# Side-chain swaps in a minibinder against a bacterial glyoxalase

The site on this glyoxalase from Pseudomonadota posed a mixed chemical problem: aromatic and small nonpolar side chains lay beside acidic and basic ones, across helices, loops and strands. A binder had to cover the nonpolar surface while accommodating both kinds of charge.

Target: MIFHASIPARDPQRAASVLAELWGGFIAPFAVFPGSWIAVAGDERGTVIEVYPAGRVLHPAGAEPGVLPADAPPVRYSAFHLAVATKLPAEDVIAIGHREGWRAERCTRGNRFFDVIELWIDNATLIECLTDEMQADYLAFATPDNFRAMANAAPPR

Starting binder: NSMTSAEYKEFLRQRESFIKFLERLAERAERRGETFDYSKYDLNDPEQFAKLARDIFFGDGDFLFSFSAQ

The predicted pose of the binder on its target:
């Protein structure tokens, strides 16, 4: 399980609002980092996505333990991405992306294992959105036993 | 074949989970008007199970799917 993660956005409040729409949750300002917002899923595991203004990053504290905020030039693309559940139908997720001017498209993963909606916040940050049906397909694929079978079947390297 | 009892129990757990996944793939294929066919593999045989898993996870799985004739 992952309790929370953070992403950058040009408009953190707007991006957090979109994430909250996907969850049927809510947003709040993130007081620790001014201009940041959180999207709260409202689940029983405390699931939150923190949204920082683009260019605001975290770095390790100097001589003292802790995390310090810093500024850095925004990066356009990253390997970092999240997959999130949504109760919305696929067409509503796509419509939300298009409303915001963001790429949003239904895509297939693997050899037809499951679909996601790729939602590209700011056309830069990937959020994979899984409807209830997509989650069922994902969970049938993503069992520990299937991952063990996959590891056992892997070609030699 | 020289599987231990523990290895055979692990195979059975993996097969049970994998069959549920295959059933989801078949349901998805049916919604697309396709047939998902893995009948050439005997999933009771650990070597054939491993071959199907390899083809699905690492190979070109397209040969397992065909458009329905009806």
């Amino acid at each position: 399980m992952i309790f929370h993660a953070s992403i950058p956005a040009r408009d953190p409040q707007r991006a957090a609002s979109v994430l909250a729409e996907l969850w049927g949750g809510f947003i709040a300002p993130f007081a620790v980092f001014p201009g940041s917002w959180i999207a709260v899923a409202g689940d029983e595991r405390g699931t939150v996505i923190e949204v920082y203004p683009a260019g605001r990053v975290l770095h390790p504290a100097g001589a003292e333990p802790g995390v310090l905020p810093a500024d850095a030039p925004p990066v356009r693309y990253s390997a970092f991405h999240l997959a999130v559940a949504t109760k919305l139908p696929a067409e509503d997720v796509i419509a939300i992306g298009h409303r915001e001017g963001w790429r949003a498209e239904r895509c297939t993963r693997g050899n037809r294992f499951f679909d996601v909606i790729e939602l590209w916040i700011d056309n830069a940050t990937l959020i994979e959105c899984l409807t209830d049906e997509m989650q069922a397909d994902y969970l049938a694929f993503a069992t520990p036993d299937n991952f063990r079978a996959m590891a056992n079947a892997a070609p030699p390297r | 074949n020289s599987m231990t009892s523990a290895e055979y129990k692990e195979f059975l757990r993996q097969r049970e989970s994998f069959i549920k996944f295959l059933e989801r793939l078949a349901e998805r294929a049916e919604r697309r008007g396709e047939t998902f066919d893995y009948s050439k593999y005997d999933l009771n045989d650990p070597e054939q199970f491993a071959k199907l898993a390899r083809d699905i996870f690492f190979g070109d799985g397209d040969f397992l799917f065909s458009f329905s004739a009806q």

All structures and binding effects here were computed, and none is an experimental finding. Each mutant was built on and compared with the reference, the best design up to that point. Residues numbered up to 70 belong to the binder, and those above 100 to the target.

## 1. R28->M/F58->Q

R28, in the first helix, formed salt bridges with target D115 and D137 and hydrogen-bonded to the R112 backbone. F58, in the second helix, covered M150, A153, A154 and P155. The pair was predicted to make the binder bind far worse. M28 kept only nonpolar contacts, and Q58 bonded to the A154 backbone but left M150 and P155. Either loss could have been responsible.

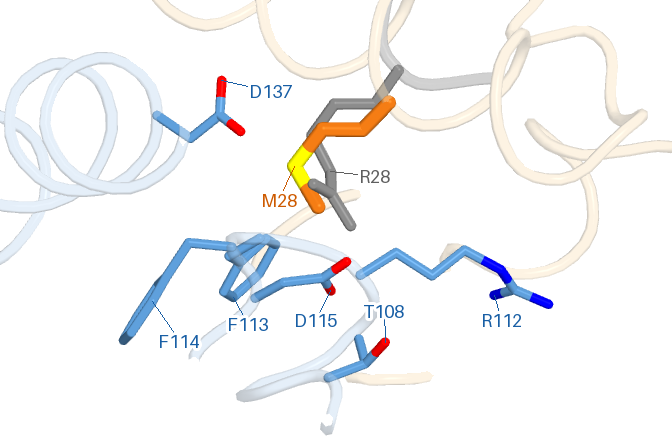
R28->M near target R112, F113, D115 and D137, with the old side chain gray, the new one orange and target residues blue. Each close-up shows one of several predicted models, with close polar atoms joined by dashes; the text goes by what most predictions agree on, which may be fewer bonds.

## 2. F57->N

F57, in the second helix, rested against target F113, F141 and M150. The computed effect of asparagine on binding was strongly negative. The mutant could not be placed reliably on the target, probably because a small polar amide could not replace a ring in this hydrophobic cluster.

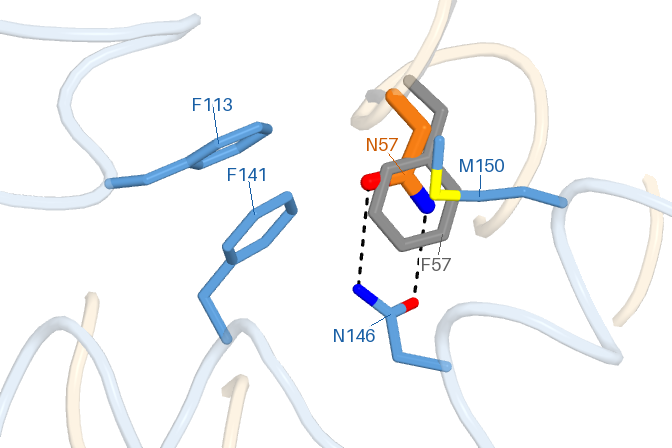
F57->N with target F113, F141 and M150.

## 3. L25->M

L25, in the first helix, touched target F113. Methionine was predicted to be an improvement, and this mutant became the reference. M25 still met F113, while R28 gained a hydrogen bond to the F113 backbone and lost its D115 salt bridge. A flexible, unbranched chain may have fitted the ring better, though the contacts did not establish this.

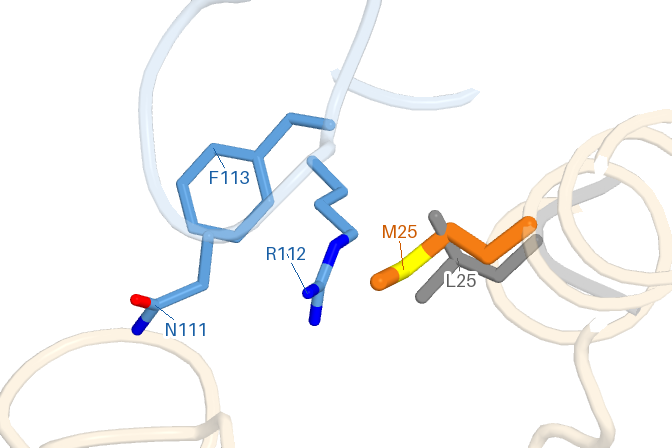
L25->M beside target N111, R112 and F113.

## 4. R31->Q/F58->V

R31, in the first helix, paired with target E133, and F58 spanned M150, A153, A154 and P155. Predicted affinity after these swaps was greatly reduced. Q31 found no steady partner, and V58 reached only A153 and P155. The lost charge pair and the smaller hydrophobic cover were both plausible causes.

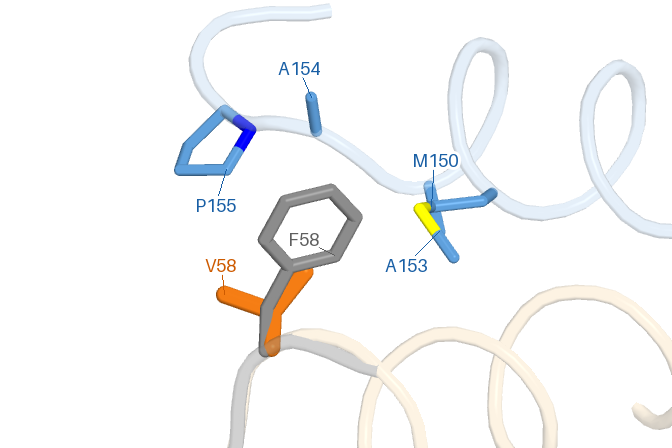
F58->V with target M150, A153, A154 and P155.

## 5. R28->V/F65->H

R28 bonded to the target backbone at R112 and F113 and paired with D137, while F65, on a strand, lay against R112. The modelled mutant bound far worse. No dependable arrangement emerged. Valine could not supply arginine's polar bonds, but histidine may also have been a poorer neighbour for R112.

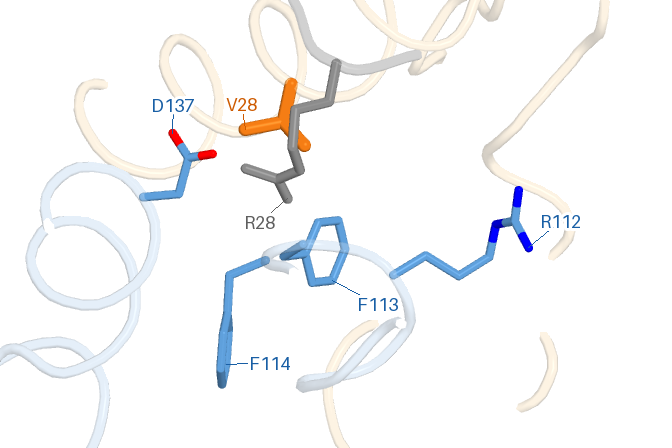
R28->V with target R112, F113 and D137.

## 6. Q14->R/R28->I

Q14, in the first helix, contacted target D145, R148 and A149, and R28 linked the target backbone to D137. The predicted effect on binding was sharply negative. R14 only grazed R148 and N152, I28 merely touched D137, and binder S17 and F18 lost their hydrogen bonds to N146. Removing R28 was again a suspect, as was placing a positive charge near R148.

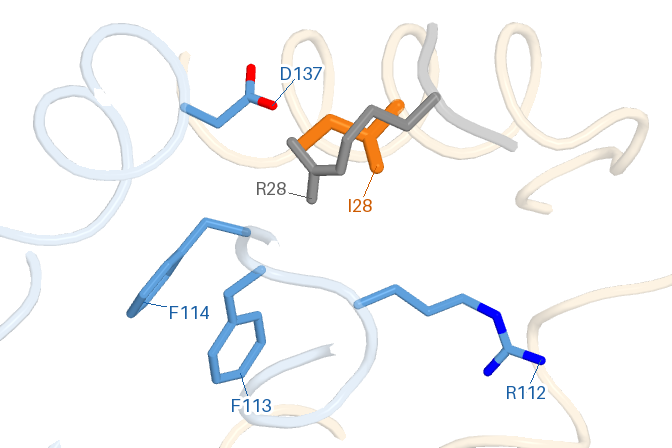
R28->I with target R112, F113 and D137.

## 7. R32->A

R32, in the first helix, sat close to the like-charged target R112. Alanine was likely a wash in the model. A32 made no lasting contact, and R28 traded its F113 backbone bond for the D115 salt bridge. Any repulsion relieved was apparently minor or offset.

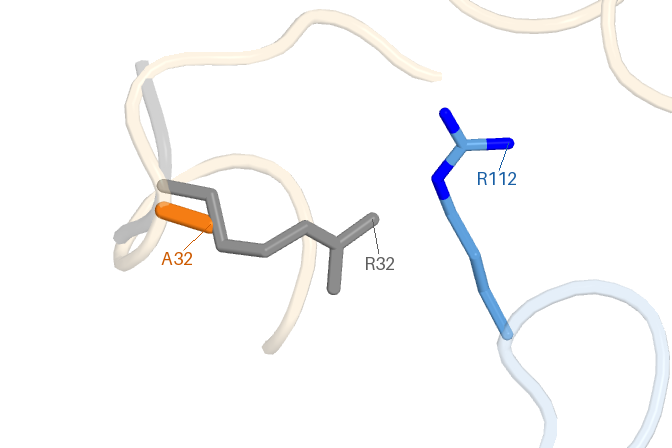
R32->A beside target R112.

## 8. A53->V

A53, in the second helix, only brushed target A149 and A153. Computed affinity with valine was about unchanged, so A53 stayed. V53 contacted both alanines, but F58 lost A153, which suggested that contact had been redistributed rather than added.

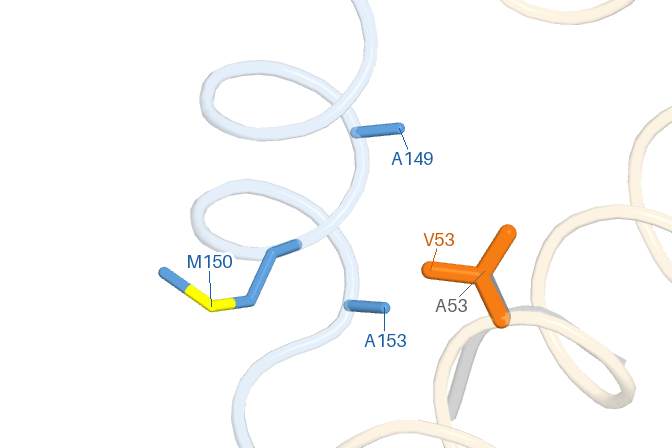
A53->V with target A149, M150 and A153.

## 9. F21->Y/F58->Y

F21, in the first helix, sat against target F113, A140 and F141, and F58 against M150, A153, A154 and P155. The two tyrosines were predicted to make binding far worse. Y21 hydrogen-bonded to the F113 backbone and Y58 to that of M150, but Y21 and M25 no longer packed against F113. The new bonds may not have repaid this loss or the cost of stripping water from the hydroxyls.

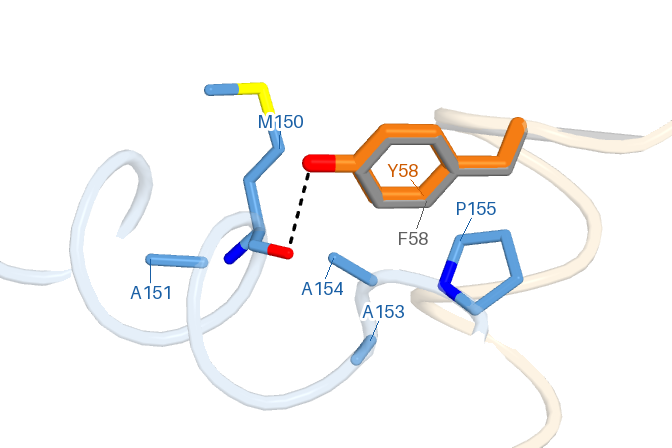
F58->Y with target M150, A153, A154 and P155.

## 10. Q14->E/I56->V

Q14 lay against target D145, R148 and A149. I56, in the second helix, touched F113 and bonded to N111 through its backbone. The modelled effect on binding was roughly neutral, and neither swap was kept. E14 and V56 preserved these contacts, presumably because both resembled their predecessors in shape.

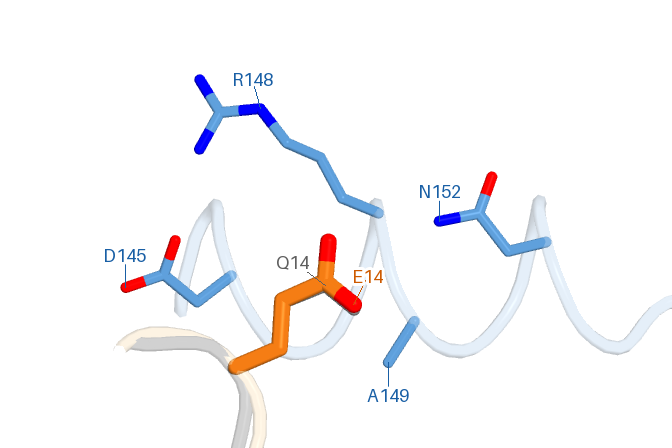
Q14->E with target D145, R148 and A149.

## 11. I56->K/D62->G

I56 contacted target N111 and F113, and D62, in a loop, formed a salt bridge with R112. The pair was predicted to be a major setback. The complex had no well-defined geometry. Adding a positive charge near R112 while removing an acidic partner offered one explanation, and a loosened loop another.

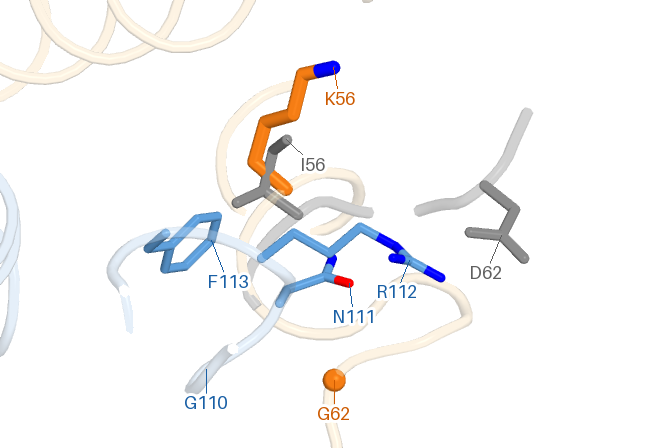
I56->K/D62->G with target N111, R112 and F113.

## 12. M25->Y

M25 leaned on target F113. Predicted affinity with tyrosine was much reduced. Y25 touched R112 and F113 and bonded to the N111 backbone, but farther along the helix Q14 lost D145, R148 and A149. The rigid ring had probably shifted the helix, in a space that accommodated leucine and methionine.

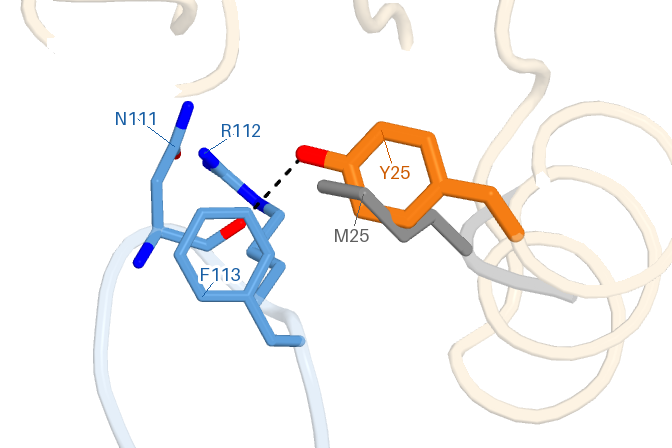
M25->Y beside target N111, R112 and F113.

## 13. F57->N

This swap recurred, now with M25 present and F57 still against target F113, F141 and M150. The mutant was again predicted to bind far worse. Its placement remained uncertain, which reinforced the inference that the cluster needed a large nonpolar partner.

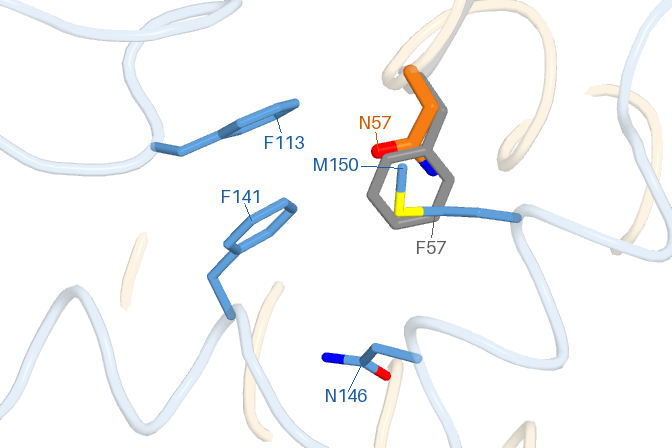
F57->N with target F113, F141, N146 and M150.

## 14. F21->A/F65->Y

F21 contacted target F113, A140 and F141, and F65 lay along R112. The computed effect on binding was negative, though milder than for the tyrosine pair. A21 scarcely reached A140, F141 and N146, whereas Y65 stayed against R112. The vacated ring space was the likelier cause, although the swaps were not separated.

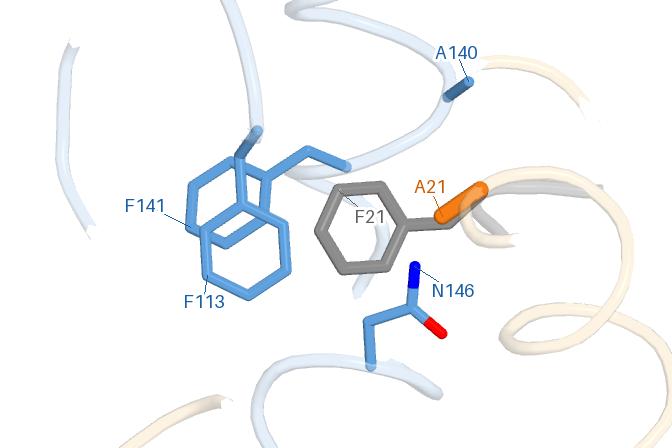
F21->A with target F113, A140 and F141.

## 15. F21->E/D62->S

F21 occupied the nonpolar patch at target F113, A140 and F141, while D62 paired with R112. In the model, the swaps were a severe setback. No credible bound position was found. A carboxylate would be costly to bury in that patch, and serine could not replace the salt bridge, so both may have contributed.

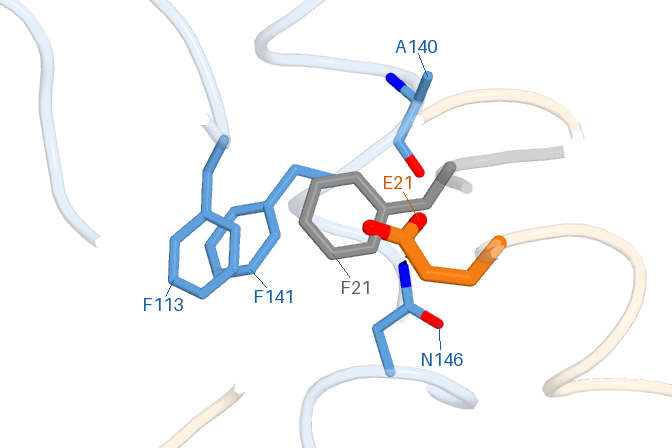
F21->E with target F113, A140 and F141.

## 16. A50->L/G61->A

A50, in the second helix, hardly touched target A153, and G61, in a loop, just grazed N111. Predicted affinity was improved, and both swaps entered the reference. L50 settled against N152 and A153, A61 met N111, and R54 gained a hydrogen bond to the A153 backbone. The larger side chains probably filled gaps at the edges, but their separate shares were unknown.

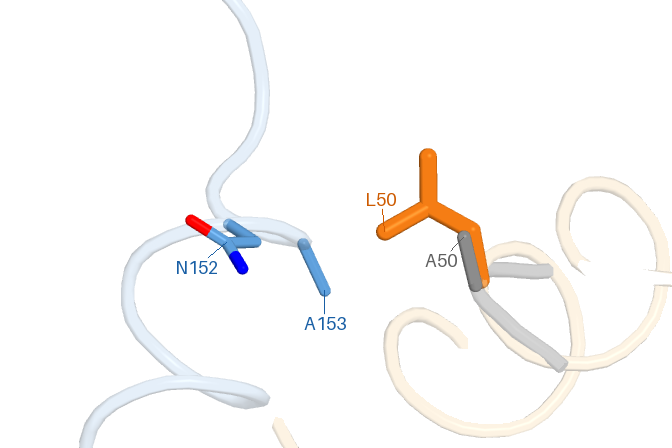
A50->L with target N152 and A153.

## 17. I56->L

I56 touched target F113 and made a backbone hydrogen bond to N111. With leucine, the binder was predicted to bind about as well, so I56 was retained. L56 kept both interactions, as valine had, suggesting that the exact branching mattered little.

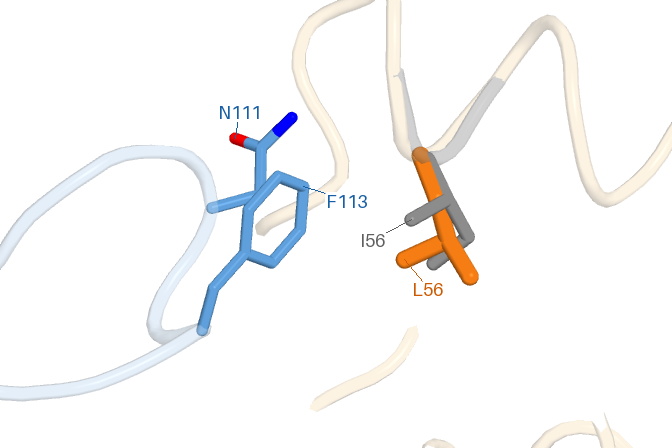
I56->L with target N111 and F113.

## 18. L50->A/R54->D

L50 lay against target N152 and A153, and R54, in the same helix, bonded to the A153 backbone. The predicted effect on binding was heavily negative. The mutant could not be positioned with confidence. Earlier references had tolerated A50, which pointed toward D54, unable to donate arginine's hydrogen bond, though it was never tried alone.

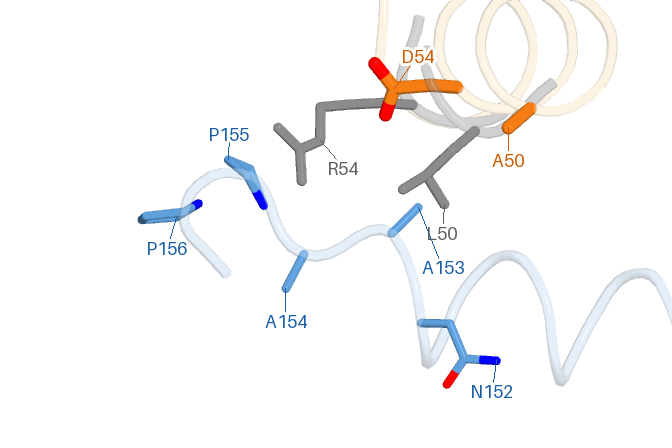
L50->A/R54->D with target N152, A153, A154 and P155.

## The final design and what the target favored

The best design was mutant 16, carrying L25->M/A50->L/G61->A. It was predicted to bind far better than the starting binder, with a confidently modelled interface.

Final binder: NSMTSAEYKEFLRQRESFIKFLERMAERAERRGETFDYSKYDLNDPEQFLKLARDIFFGDADFLFSFSAQ

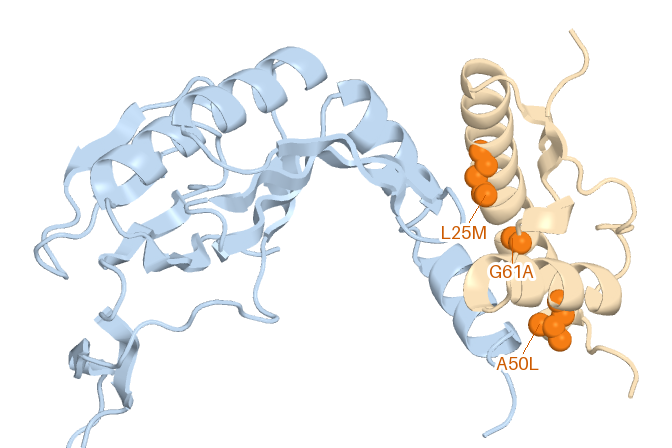
The final complex, with the target pale blue, the binder pale orange and side chains that differ from the start as orange spheres.

The predictions favored a hydrophobic centre, with binder F21 and F57 against target F113 and F141, and F58 across M150, A153, A154 and P155. The evidence was clearest for F57, since the other two changed only in pairs. Beside F113, position 25 preferred methionine to leucine, and position 56 accepted isoleucine, leucine or valine. L50 and A61 together extended the contact at the edges.

Around this centre, the favored design matched charges: R24, R28 and R31 faced the target's acidic E133, D137 and D115, while E34 and D62 faced R112. S17 and the F18 backbone bonded to N146, and R54 to the A153 backbone. Every mutant lacking R28 or D62 was predicted to bind far worse, though each carried a second swap.

The predictions argued against shrinking the central phenylalanines or making them polar, against tyrosine at 25, and against removing those charged partners. New hydrogen bonds did not compensate where the existing packing was disturbed.